Minibinder designs against an HxlR family transcriptional regulator

Target, an HxlR family transcriptional regulator from the Terrabacteria group (possibly one domain of it): MSSYEPDFCPRYHLAVEMIGRRWAGVILRELLRGATHFRQISDAIPDITDKLLSDRLKRFEQEGVVERHVLPTTPVTIEYRLTAKGRALEEVVREISTWAESWLPAEDEMDEMDEAVPSGEEIEPAA

Starting binder: LEKQFMETMNMLDKNNYQYFEFMDDAEKAGYPAGEIARVTAEYKAKKAELEKIKDLLKRLLAQ

All structures and binding outcomes here are computational predictions, and none has been measured.

1. Problem: With the starting binder as the template, how do the helix 1 replacements N10V and M11D fare? Solution: The design ranks lower and has no reliable pose. In the template, both residues rest against target P75, and N10 also hydrogen-bonds to target T77. Valine cannot make that bond, and aspartate puts charge beside a nonpolar ring, so either may be responsible.

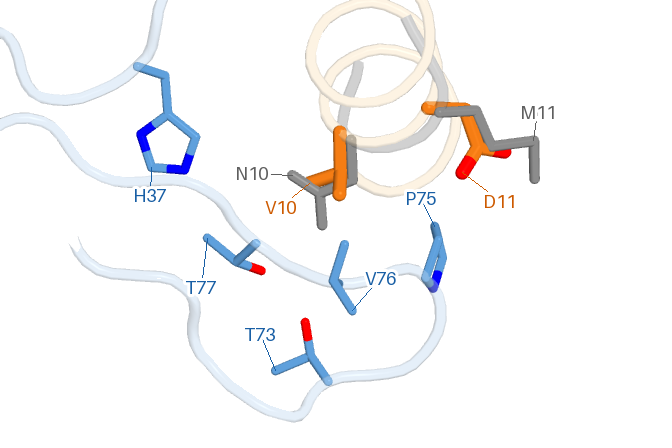
N10V and M11D overlaid on the template's pose near target P75 and T77, with old side chains gray, new ones orange and target residues blue. In every panel, a dashed line is a polar contact in that particular model; the discussion ignores those that don't recur across predictions.

2. Problem: What follows from L12G and Y17R in helix 1? Solution: The design underperforms in silico, and its placement is uncertain. L12 only grazes target R39, while Y17 lies against target R68 and I78 and hydrogen-bonds to R68. Arginine could repel R68, and glycine could loosen the helix.

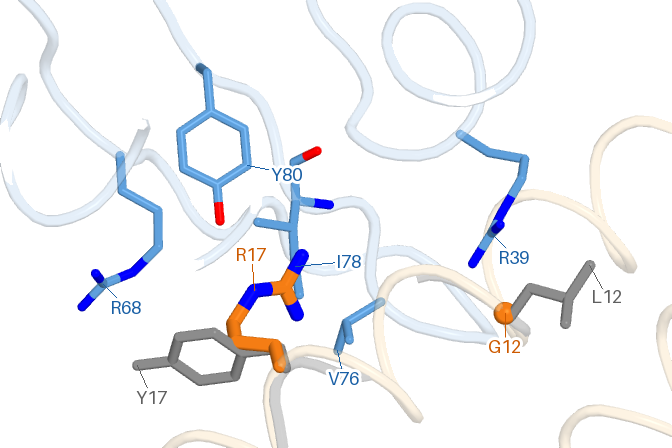
L12G and Y17R overlaid on the template's pose near target R39, R68 and I78.

3. Problem: How do N10A and E21Q, also in helix 1, compare? Solution: The design scores below the template, without a dependable pose. Alanine cannot hydrogen-bond to target T77 as N10 does, and neutral glutamine cannot keep E21's salt bridge to target K58. Either loss may matter.

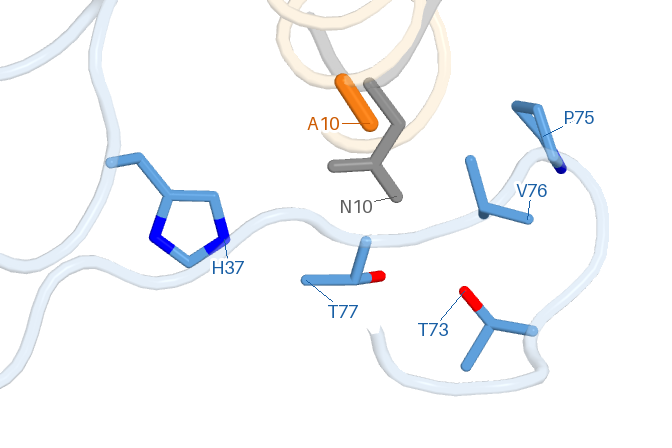
N10A overlaid on the template's pose near target P75 and T77.

4. Problem: What do L12F and N16V do in helix 1? Solution: The modelled interface improves, and this design becomes the template. F12 packs against target R39, which leucine only brushes, and V16 takes over asparagine's contact with target F38. A nonpolar side chain plausibly suits that aromatic ring, but this comparison cannot apportion credit.

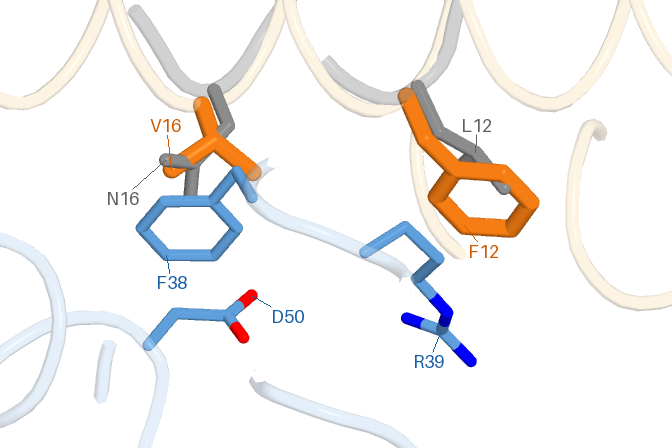
L12F and N16V beside target F38, R39 and D50.

5. Problem: What happens when N10L accompanies the reversion V16N? Solution: The design ranks far lower and cannot be placed reliably. Leucine cannot supply N10's hydrogen bond to target T77, while asparagine returns a polar amide to the position facing target F38. The two effects are confounded here.

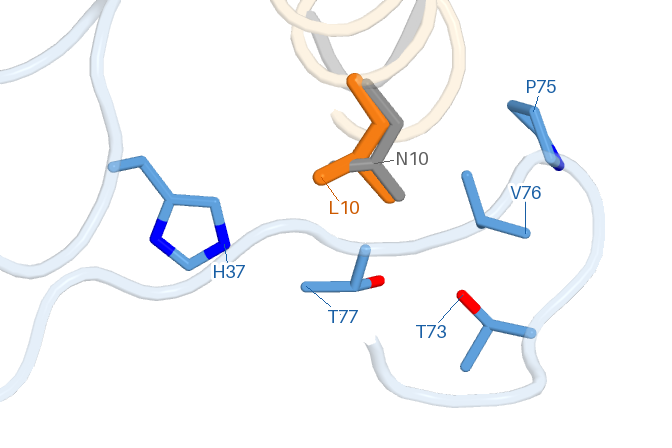
N10L overlaid on the template's pose near target P75 and T77.

6. Problem: What does V16N do alone? Solution: It is predicted to be very damaging, leaving no trustworthy pose. This isolates valine's importance in the current template. Probably it gives target F38 a hydrophobic partner, whereas an amide must shed water to sit there.

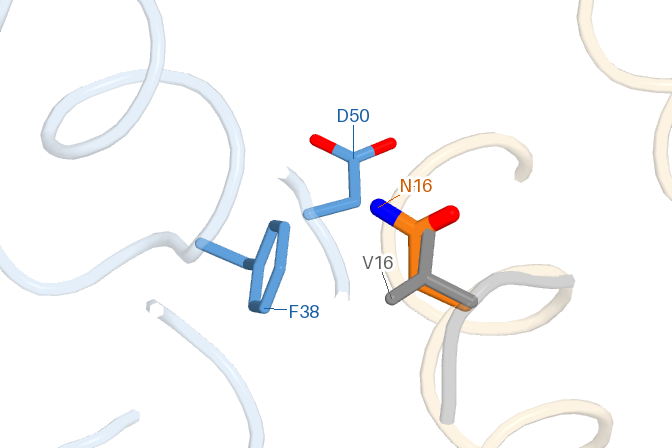
V16N beside target F38 and D50.

7. Problem: How does V16N fare alongside K14Y in helix 1? Solution: The design scores far below the template, with its pose unresolved. In the template, K14 touches target V76 and V16 touches target F38. Since V16N alone suffices for a large drop, little can be inferred about tyrosine.

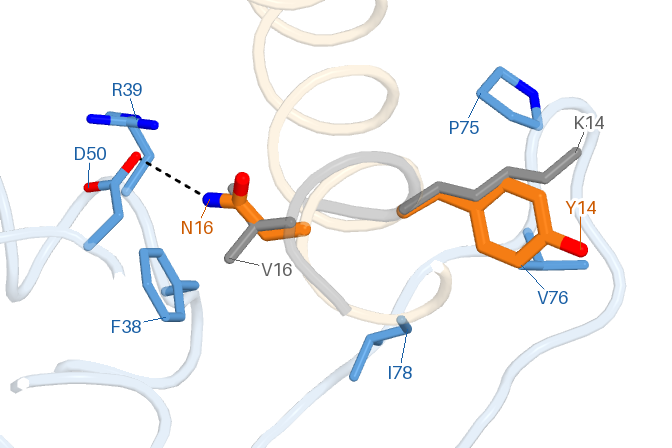
K14Y and V16N beside target F38, V76 and I78.

8. Problem: What comes of E7Q in helix 1 with Y43D in helix 2? Solution: The design greatly underperforms in silico and lacks a credible pose. E7 rests on target P75, and Y43 hydrogen-bonds to target D50. Aspartate removes that donor and may repel D50, though E7Q could also contribute.

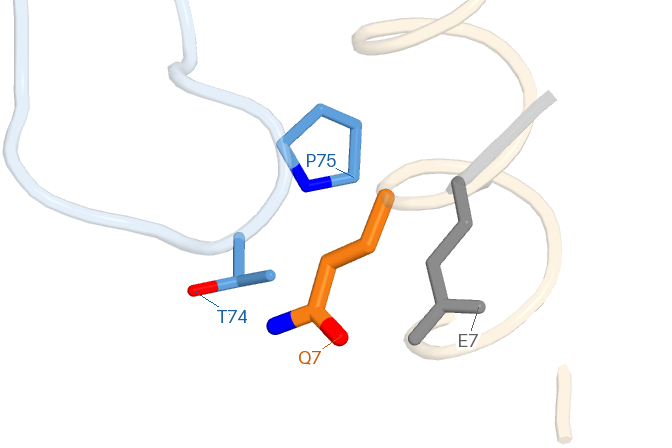
E7Q overlaid on the template's pose near target T74 and P75.

9. Problem: What does N10L do by itself? Solution: It is predicted to be tolerated, ranking about level, and the template stays. Leucine keeps the packing against target P75 and T77 without the hydrogen bond, so that bond appears dispensable here. Elsewhere, binder D13 gains a hydrogen bond to target H37, while binder Y17 loses its bond to target R68. This points to V16N as the liability in design 5.

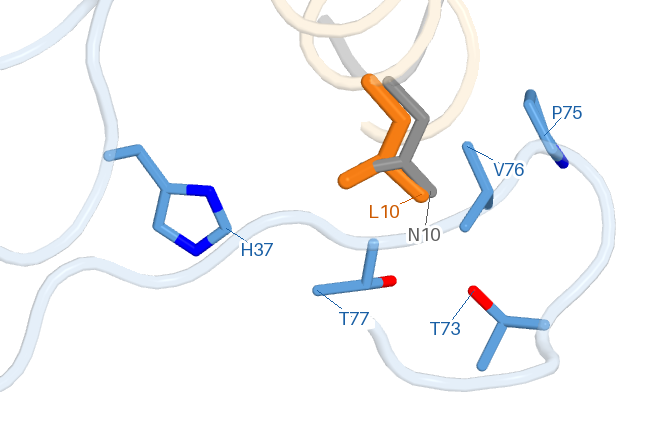
N10L near target P75 and T77, with the template overlaid on the new pose.

10. Problem: How do Y17W and F20Q in helix 1 perform? Solution: The design ranks far lower, with no convincing placement. Y17 fits against target R68 and I78, and F20 covers target D50, K51 and S54. Tryptophan may be too bulky for its site, and glutamine gives up a broad aromatic face.

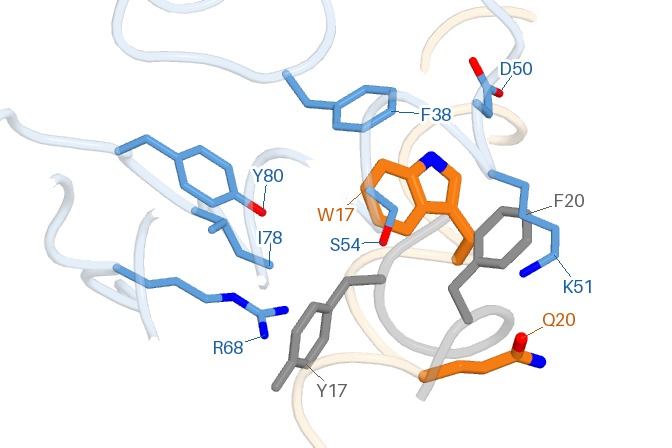
Y17W and F20Q beside target D50, K51, S54, R68 and I78.

11. Problem: What results from K14Y in helix 1 with K54Y in helix 2? Solution: The design scores far above the template and replaces it. Y14 keeps lysine's contact with target V76. Where K54 holds a positive charge near target R39, Y54 packs against that arginine and hydrogen-bonds to target D43, plausibly relieving repulsion. Binder M9 gains contact with target H37 and Q40, and binder N10 gains a hydrogen bond to H37 but leaves target P75. Binder Y17 loses its hydrogen bond to target R68. Neither tyrosine can be credited alone.

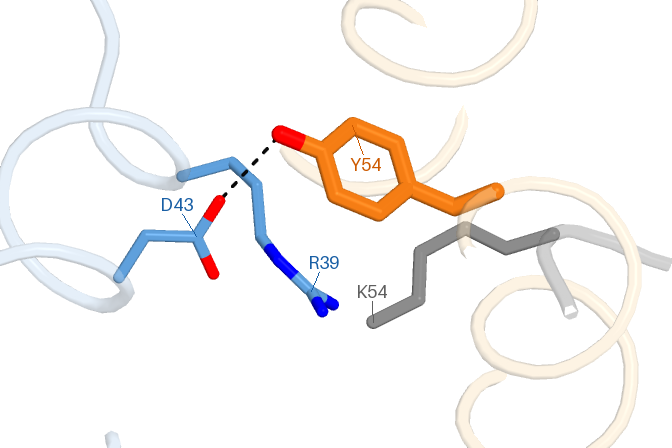
K54Y beside target R39 and D43.

12. Problem: What is the effect of M9T and D13H in helix 1? Solution: The pair is predicted to be very damaging, and the pose becomes uncertain. M9 lies against target H37 and Q40, while D13 hydrogen-bonds to the backbone of target F38 and R39. Histidine probably cannot reproduce that carboxylate's geometry, and threonine lacks methionine's reach.

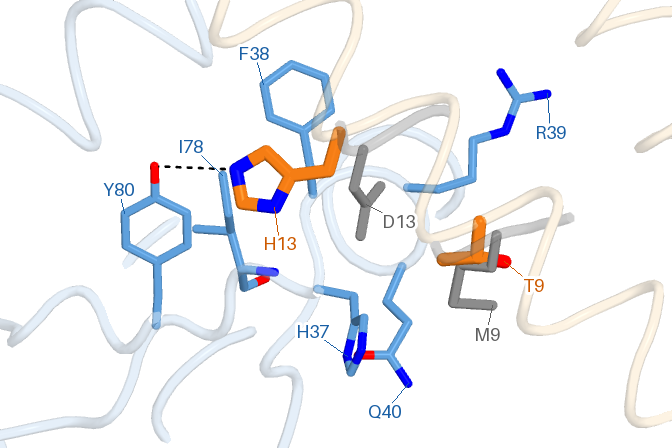
M9T and D13H beside target H37, F38, R39 and Q40.

13. Problem: How does the reversion F12L fare in helix 1? Solution: It is predicted to be advantageous and is carried into the template. Phenylalanine touches target F38 and R39, whereas leucine keeps only R39. Binder V16 now reaches target D50, although binder D13 loses its bond to the target F38 backbone. The smaller side chain may let the helix settle, but the contacts do not clearly explain the gain.

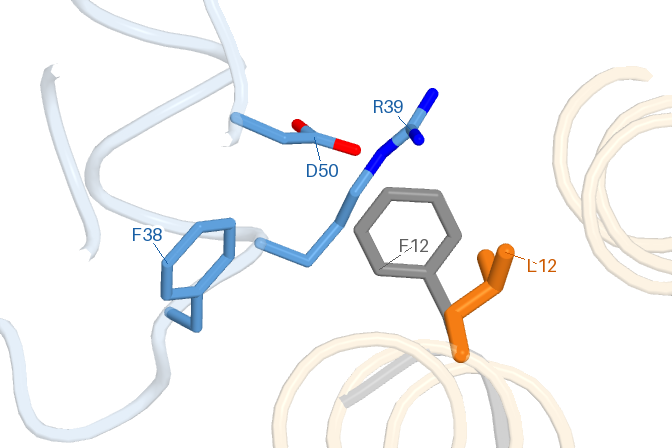
F12L beside target F38, R39 and D50.

14. Problem: What about N10M in helix 1 with K47F in helix 2? Solution: The modelled interface deteriorates. M10 touches target P75 and T77 but forfeits the hydrogen bonds to target H37 and T77. F47 trades a salt bridge with target D50 for packing against target R39, and binder Y43 also loses its bond to D50. Given the earlier tolerance of N10L, the losses at D50 are a plausible but unproven cause.

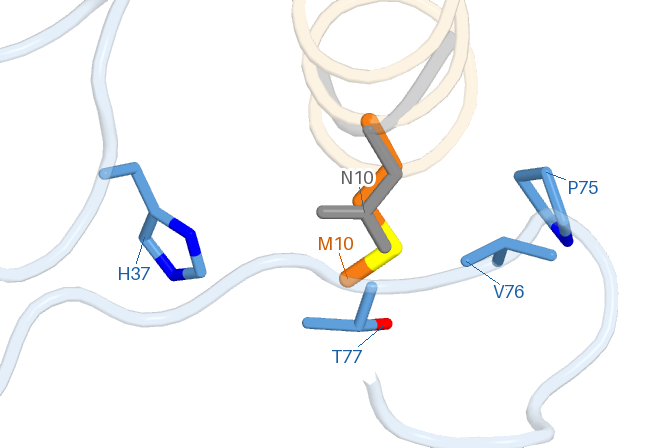
N10M beside target H37, P75 and T77.

15. Problem: How do V16I in helix 1 and Y54E in helix 2 compare with the template? Solution: The design ranks far lower. I16 keeps valine's contact with target F38 but not D50, and binder Y14 loses target I78. E54 forms a salt bridge with target R39, yet replaces tyrosine's hydrogen bond to target D43 with a nearby like charge. That repulsion, isoleucine's extra bulk or both may be to blame.

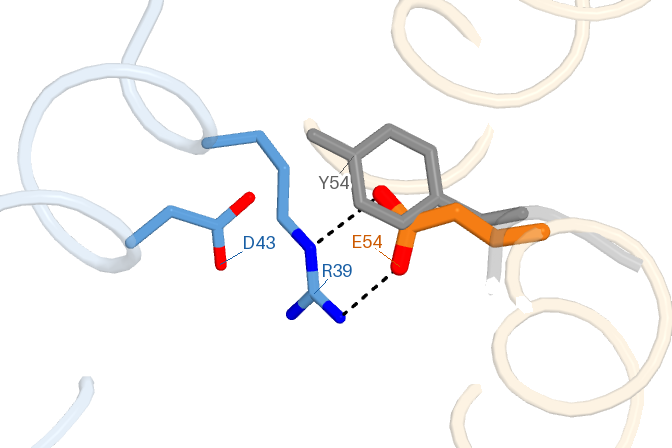
Y54E beside target R39 and D43.

16. Problem: What does E7N do in helix 1? Solution: It is predicted to be tolerated, with essentially unchanged rank, so the template is kept. Asparagine rests on target P75 as glutamate does, suggesting that this contact needs no charge.

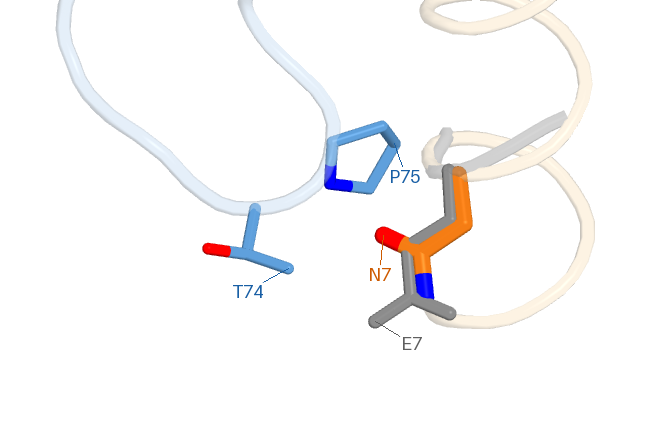
E7N beside target T74 and P75.

The best overall is design 13, which differs from the start by K14Y, N16V and K54Y. It ranks far above the starting binder, and its interface is confidently predicted.

Final binder: LEKQFMETMNMLDYNVYQYFEFMDDAEKAGYPAGEIARVTAEYKAKKAELEKIYDLLKRLLAQ

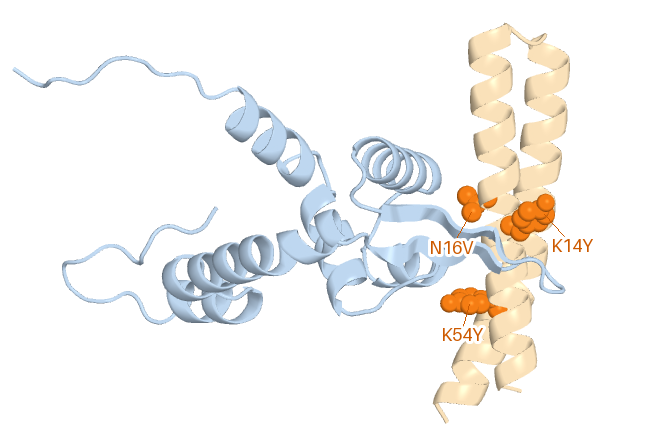
The final complex, with the target pale blue, the binder pale orange and the side chains from K14Y, N16V and K54Y as orange spheres.

The predictions favor a compact nonpolar side chain at binder position 16 against target F38, with valine the best supported. At position 12, leucine outperforms phenylalanine beside target R39. Tyrosines at 14 and 54 are favored as a pair, the first lying on target V76 and I78, the second offering an uncharged partner to the oppositely charged target R39 and D43.

Paired replacements suggest, less firmly, keeping a long M9 by target H37, D13 at the target R39 backbone, aromatic Y17 and F20 along helix 1, acidic E21 facing target K58, and Y43 and K47 as polar partners for target D50. Binder positions 7 and 10 show some latitude, tolerating asparagine and leucine respectively. The clearest thing to avoid is asparagine at 16, followed more tentatively by either charge at 54 and any replacement that deprives target D50 of its partners.